The target is a LytTR family transcriptional regulator DNA-binding domain-containing protein from Priestia.

Target sequence: MKIKKCEENLIIQKRNEIYFLVFLDILYIERFGNLTIIHTEEDEISIRFSLHRLIDFLPSYFIRSHKSYIVNIKKVKQMKVLAGDSTTYEAFFKYEKSALITKDKVSLLVR

Starting minibinder sequence: NEEDREFREAVERLANRYIRHLEKRGWAKKDREKAIGRLQGLIAALPSLDAKEAVREFFKAKDFLQDVLEGSPDEAGALNQ

Every structure and effect reported here comes from computed prediction, not from measurement.

With isoleucine in place of the binder's Asp74, predicted binding stays about level. This loop position trades a salt bridge with target Arg48 for nonpolar contact with target Leu35, while binder Glu6 loses its salt bridge to target Lys80. The gain and losses may roughly cancel, and the starting design remains the current lead.

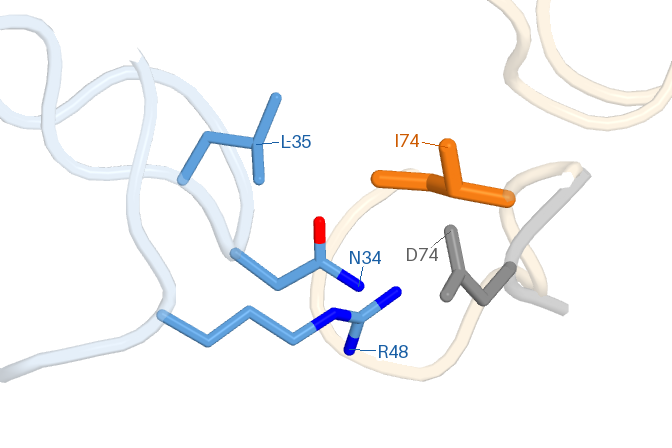
Isoleucine (new side chain, orange) in place of Asp74 (old side chain, gray), with target Asn34, Leu35 and Arg48 in blue. Only one of the repeated predictions is pictured each time, with dashes for its possible hydrogen bonds; the discussion ignores those that don't recur across predictions.

In the variant with tryptophan in place of Tyr18, predicted recognition of the target is essentially intact. Either ring, projecting from helix 1, rests against target Phe32, but the hydrogen bond switches from target Tyr69 to target Glu30. Binder Glu6 again loses its salt bridge. An aromatic ring bearing a hydrogen-bond donor appears to serve in either form, and tyrosine is retained.

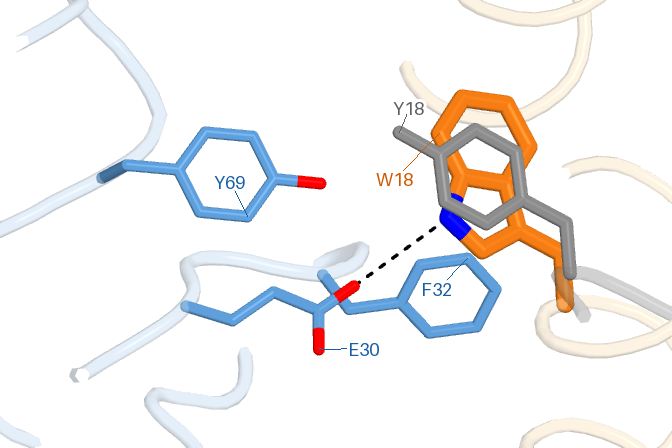
Tryptophan in place of Tyr18, with target Glu30, Phe32 and Tyr69.

Leucine in place of Glu6, in helix 1, severely compromises predicted affinity for the target. Leucine cannot form the glutamate's salt bridge with target Lys80, and the variant has no reliable modelled position on the target. Both preceding trials lose that bridge at little apparent cost, however, so the contact alone does not explain the result. Glutamate stays.

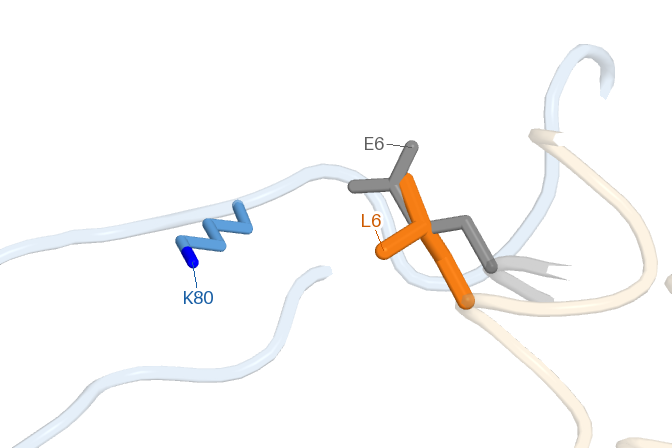
Leucine in place of Glu6, with target Lys80.

Alanine in place of Leu22 is strongly unfavorable for predicted binding. The leucine, in helix 1, is one of several binder side chains gathered around target Phe32. The variant's bound arrangement is uncertain, but a lone methyl group probably leaves part of that ring uncovered. The current lead is unchanged.

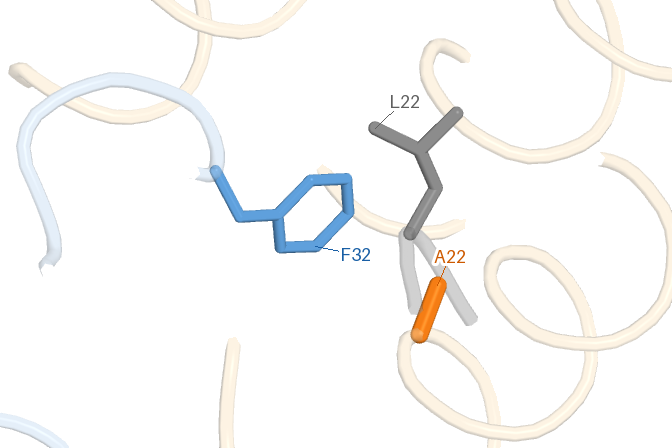
Alanine in place of Leu22, with target Phe32.

With isoleucine in place of Val55, computed binding falls sharply. The valine, in helix 3, lies against Leu82 and Ala83 in a target loop. Isoleucine is also nonpolar and branched at the beta carbon, so its extra carbon may simply be too much for the space. No dependable complex is available to confirm this, and valine is kept.

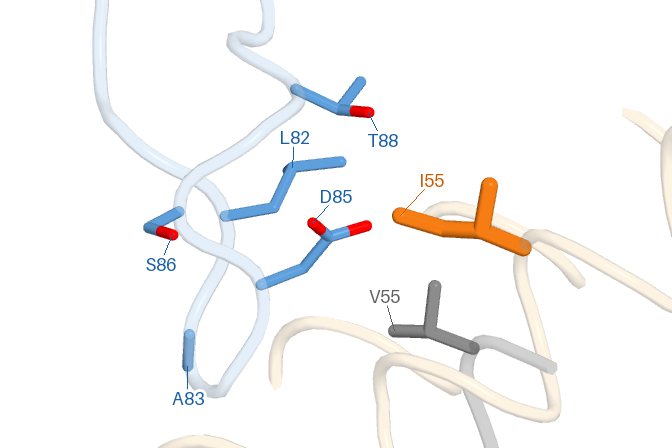
Isoleucine in place of Val55, with target Leu82, Ala83, Asp85, Ser86 and Thr88.

In the variant with valine in place of Leu69, predicted recognition is much poorer. Leucine reaches from helix 3 to target Phe32 and Gly33, where the absence of a glycine side chain allows a close approach. Valine's contacts cannot be assigned, but it may be too short to span this gap. The substitution is dropped.

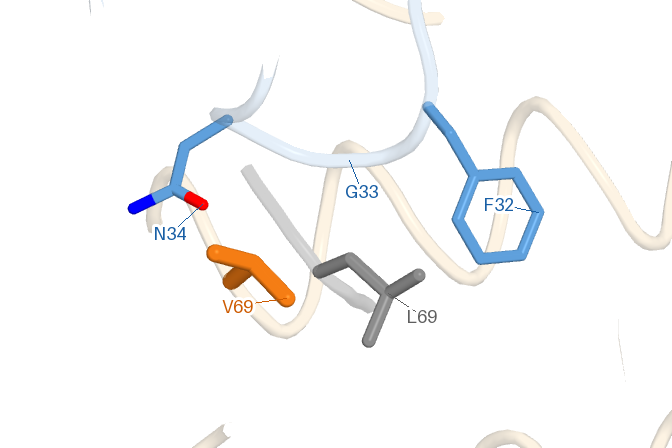
Valine in place of Leu69, with target Phe32, Gly33 and Asn34.

Histidine in place of Trp27 greatly reduces expected affinity. From a binder loop, the tryptophan both covers target Phe32 and Leu35 and forms a hydrogen bond with target Asn34. Histidine can also form hydrogen bonds, but its smaller, more polar ring presumably cannot supply the same nonpolar surface. The variant is not placed with any certainty and is set aside.

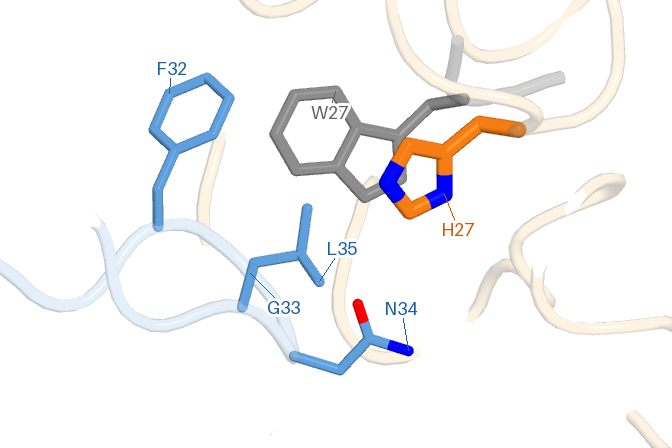
Histidine in place of Trp27, with target Phe32, Gly33, Asn34 and Leu35.

Glutamine in place of Trp27 is highly unfavorable for modelled binding. Its amide could in principle bond with target Asn34, but it offers no ring to target Phe32 and Leu35, and no trustworthy interface emerges. Together, the two trials at this position suggest that hydrogen-bonding ability is insufficient without the broad indole face. The current lead keeps tryptophan.

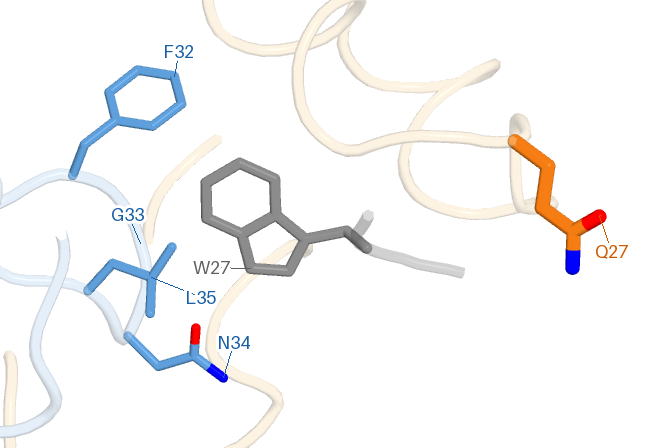
Glutamine in place of Trp27, overlaid on the earlier design's pose, with target Phe32, Gly33, Asn34 and Leu35.

With asparagine in place of His21, predicted binding drops steeply. The histidine, in helix 1, forms a hydrogen bond with target Glu30 while touching Phe32 on the same target strand. Asparagine is shorter and not aromatic, so it may be unable to serve both partners, although its actual contacts are unresolved. Histidine is retained.

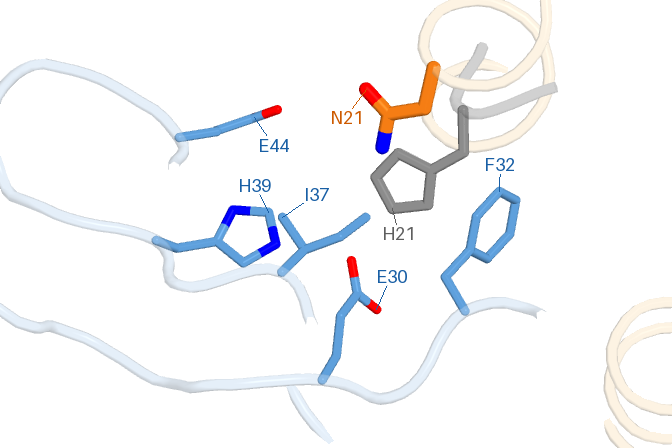
Asparagine in place of His21, with target Glu30, Phe32, Ile37, His39 and Glu44.

In the variant with isoleucine in place of Phe7, computed recognition is far poorer. The phenylalanine, early in helix 1, lies along target loop residues Leu82, Ala83 and Gly84. Isoleucine remains hydrophobic but carries its bulk nearer the backbone, which may disturb the helix or its fit against that loop. The variant's docking is ambiguous, and it is not carried forward.

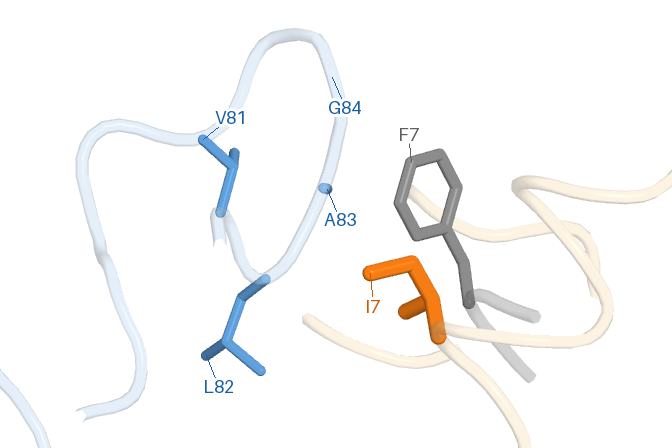
Isoleucine in place of Phe7, with target Val81, Leu82, Ala83 and Gly84.

Proline in place of Arg17 compromises predicted affinity. The arginine forms hydrogen bonds with both the backbone and the side chain of target Ser98. Proline has no donor for these bonds and is also likely to distort helix 1. Without a well-defined complex the two effects cannot be separated, and arginine stays.

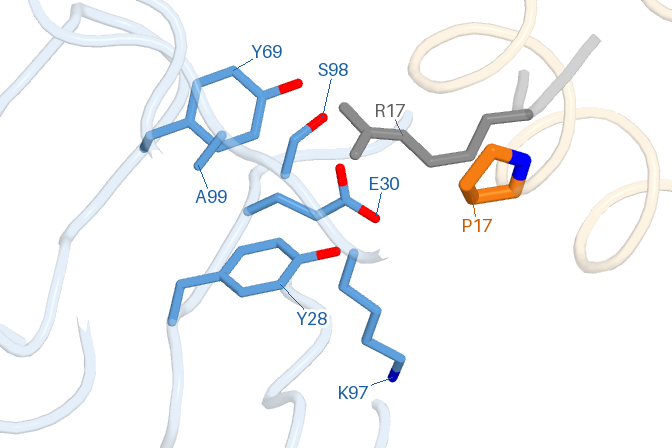
Proline in place of Arg17, with target Tyr28, Glu30, Tyr69, Lys97, Ser98 and Ala99.

Glutamine in place of Ser72 is unfavorable for expected binding. The serine sits in a binder loop and only grazes target Asn34, and the variant's position on the target is unclear. So slight a contact does not account for the decline. The starting design is still the current lead.

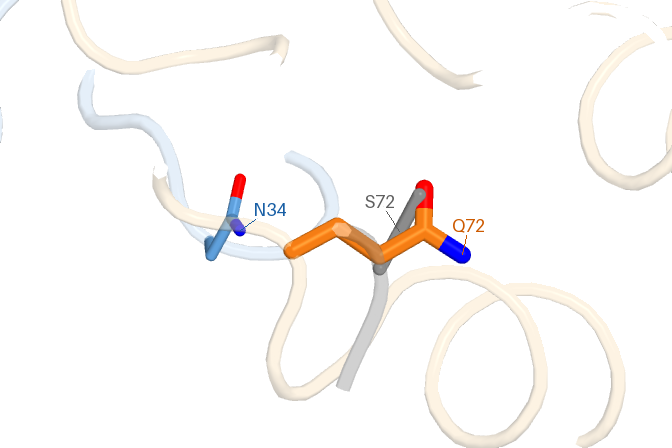
Glutamine in place of Ser72, overlaid on the earlier design's pose, with target Asn34.

With methionine in place of Leu22, modelled binding falls a long way. Methionine is nonpolar and similar in volume to the leucine that meets target Phe32, yet it yields no convincing complex. Read alongside the alanine trial, this suggests that leucine's branched shape matters as well as its bulk. Leucine is kept.

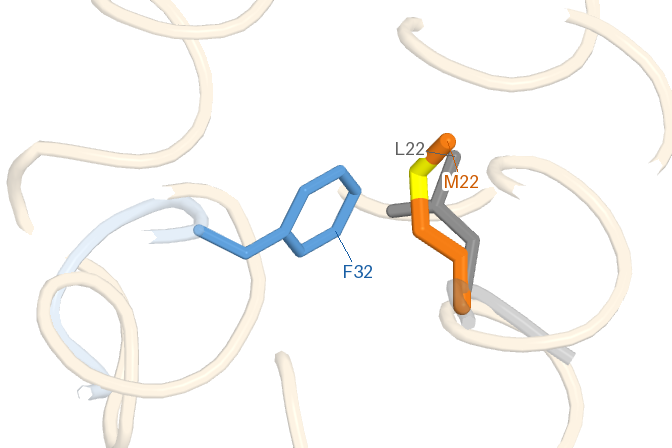
Methionine in place of Leu22, overlaid on the earlier design's pose, with target Phe32.

In the variant with valine in place of Leu65, predicted recognition is better. Both side chains contact target Phe32 from helix 3, so no new partner explains the gain. One possibility is that the smaller valine lets neighboring binder residues settle more comfortably around the ring. This variant becomes the current lead, and Val65 is carried forward.

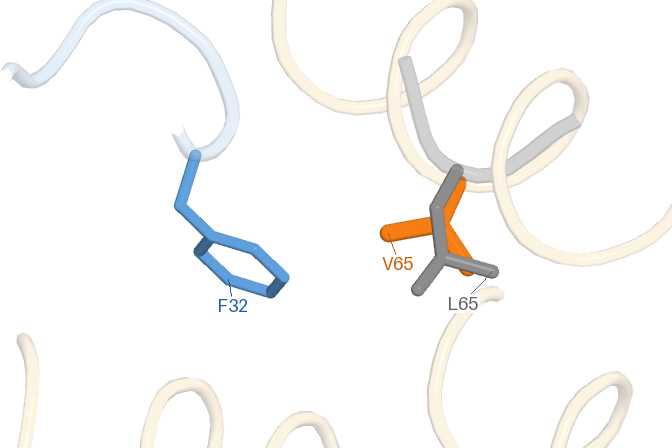
Valine in place of Leu65, with target Phe32.

Arginine in place of Lys62 sharply lowers computed affinity relative to the current lead. The lysine, in helix 3, forms a hydrogen bond with target Ser68. Arginine preserves the positive charge, but its broad, flat guanidinium group may not fit where the compact amine does. The new contacts are too uncertain to describe, and lysine stays.

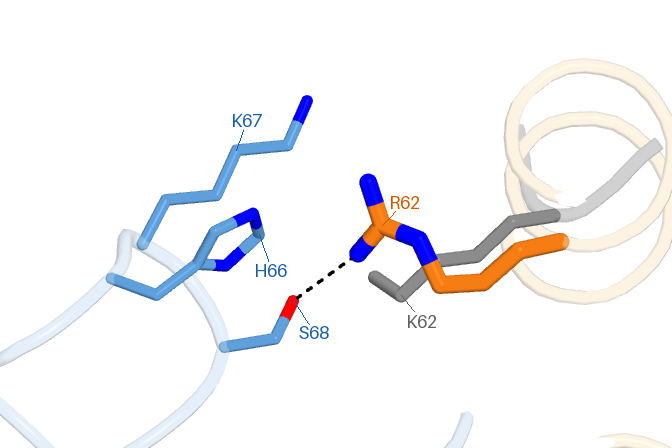
Arginine in place of Lys62, with target His66, Lys67 and Ser68.

Glutamate in place of Leu14 is very unfavorable for predicted binding. The leucine, in helix 1, makes a nonpolar contact with target Leu82. The variant settles into no clear binding mode, plausibly because a carboxylate is costly to shield from water against a hydrocarbon side chain. The substitution is not kept.

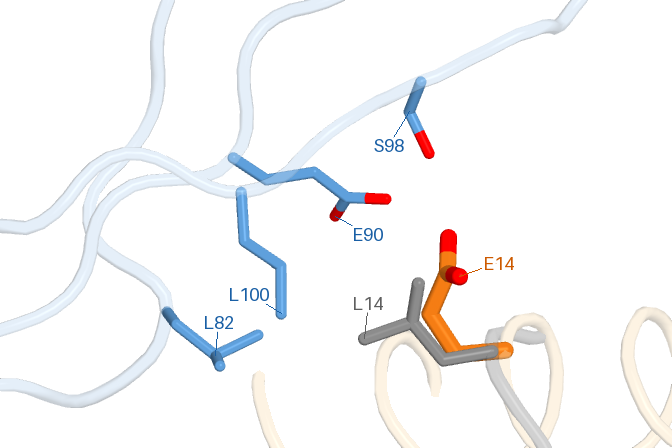
Glutamate in place of Leu14, overlaid on the earlier design's pose, with target Leu82, Glu90, Ser98 and Leu100.

With phenylalanine in place of Leu22, expected binding declines steeply. An aromatic ring might in principle stack on the leucine's partner, target Phe32, but no credible arrangement results. Smaller, more flexible and larger replacements all fare badly here, which points to a space closely matched to leucine. The current lead is unchanged.

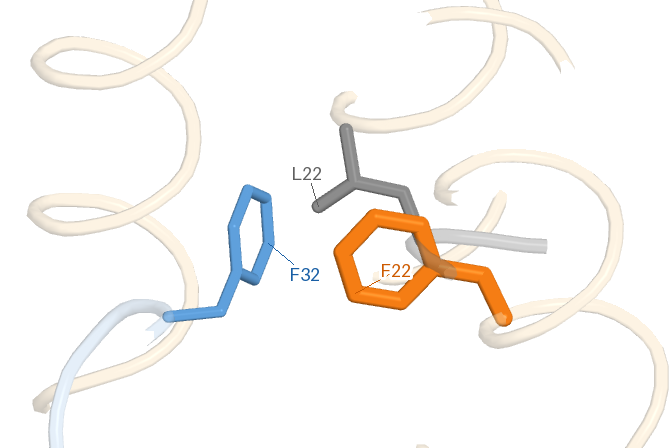
Phenylalanine in place of Leu22, with target Phe32.

In the variant with isoleucine in place of Asp74, now made alongside Val65, predicted recognition improves. The aspartate has no persistent target contact in the current lead, whereas isoleucine lies against target Leu35 and Arg48, probably using the arginine's hydrocarbon stem. The contrast with the first trial may arise because the aspartate now has no salt bridge to give up. The design with Val65 and Ile74 becomes the current lead.

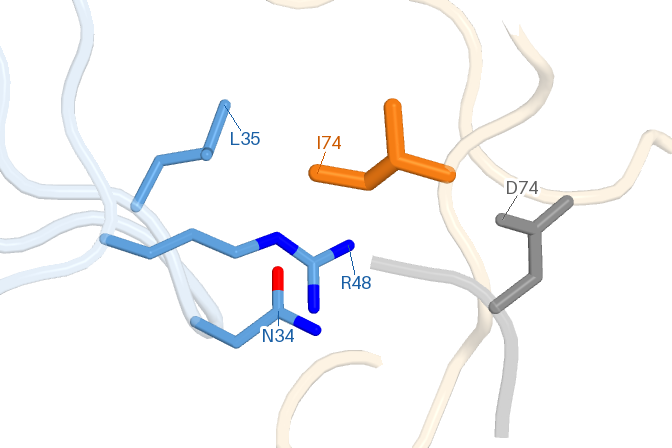
Isoleucine in place of Asp74, with the old binder overlaid on the new pose, and target Asn34, Leu35 and Arg48.

Alanine in place of Phe7 greatly boosts predicted affinity. In the current lead the phenylalanine touches target Leu82 and Ala83; alanine reaches only the latter, while binder Val55 gains contact with target Gly84 and Asp85. Binder Lys52 loses its packing and salt bridge with target Asp85, and binder Tyr18 loses its hydrogen bond to target Tyr69. A small, helix-favoring residue may let the target loop seat better against helix 3, which the bulkier isoleucine, tried in the starting design, would not allow. Ala7 is kept.

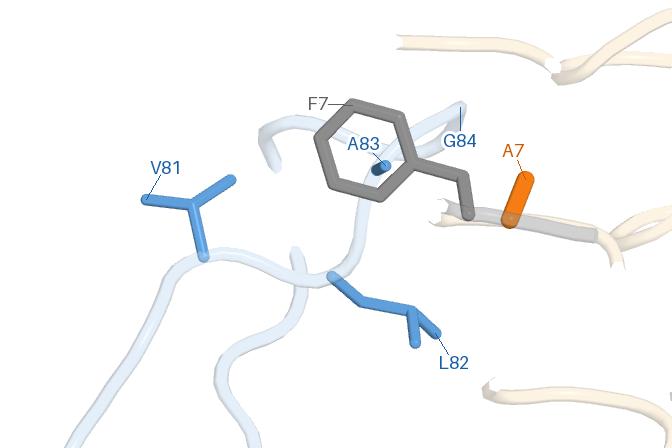
Alanine in place of Phe7, with target Val81, Leu82, Ala83 and Gly84.

The best design overall combines Ala7, Val65 and Ile74. It is predicted to bind far better than the starting design, and its interface is modelled with confidence.

Final sequence: NEEDREAREAVERLANRYIRHLEKRGWAKKDREKAIGRLQGLIAALPSLDAKEAVREFFKAKDFVQDVLEGSPIEAGALNQ

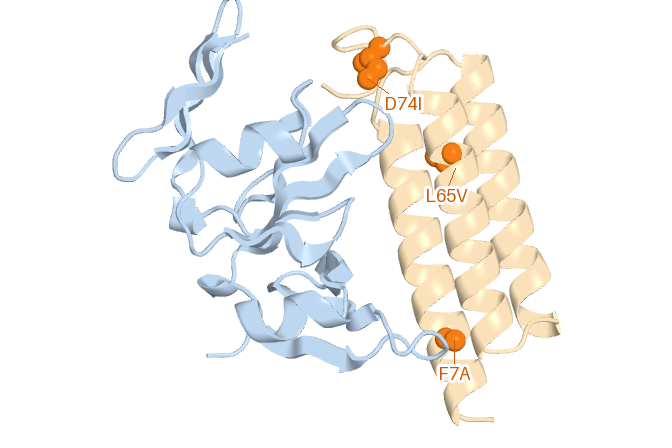
The whole final complex, with the target pale blue, the binder pale orange, and binder Ala7, Val65 and Ile74 as orange spheres.

The predictions favor a binder that encloses target Phe32 in closely fitted aromatic and aliphatic side chains, supplied here by Tyr18, His21, Leu22, Trp27, Val65 and Leu69. Shape appears to matter as much as hydrophobicity: among the residues tried, binder positions 22 and 69 prefer leucine, position 65 prefers valine, and position 18 accepts tyrosine or tryptophan. Binder His21 and Trp27 pair ring contacts with hydrogen bonds to target Glu30 and Asn34, respectively. Nearby, isoleucine at binder position 74 covers target Leu35, with a benefit seen only once Val65 is present.

At the target loop from Leu82 to Asp85, the predictions favor nonpolar binder residues of modest size: alanine at position 7, leucine at 14 and valine at 55. Polar contacts complete the interface, with binder Arg17 bonding to target Ser98 and binder Lys62 to target Ser68. Binder Arg13 and Arg25 form salt bridges with target Glu90 and Glu44, respectively, although no trial tests them.

In the binder, the predictions disfavor smaller polar replacements for His21 or Trp27, isoleucine at positions 7 or 55, a negative charge at 14, proline at 17 and arginine at 62. They also favor keeping Glu6 and Ser72, for reasons the contacts leave open.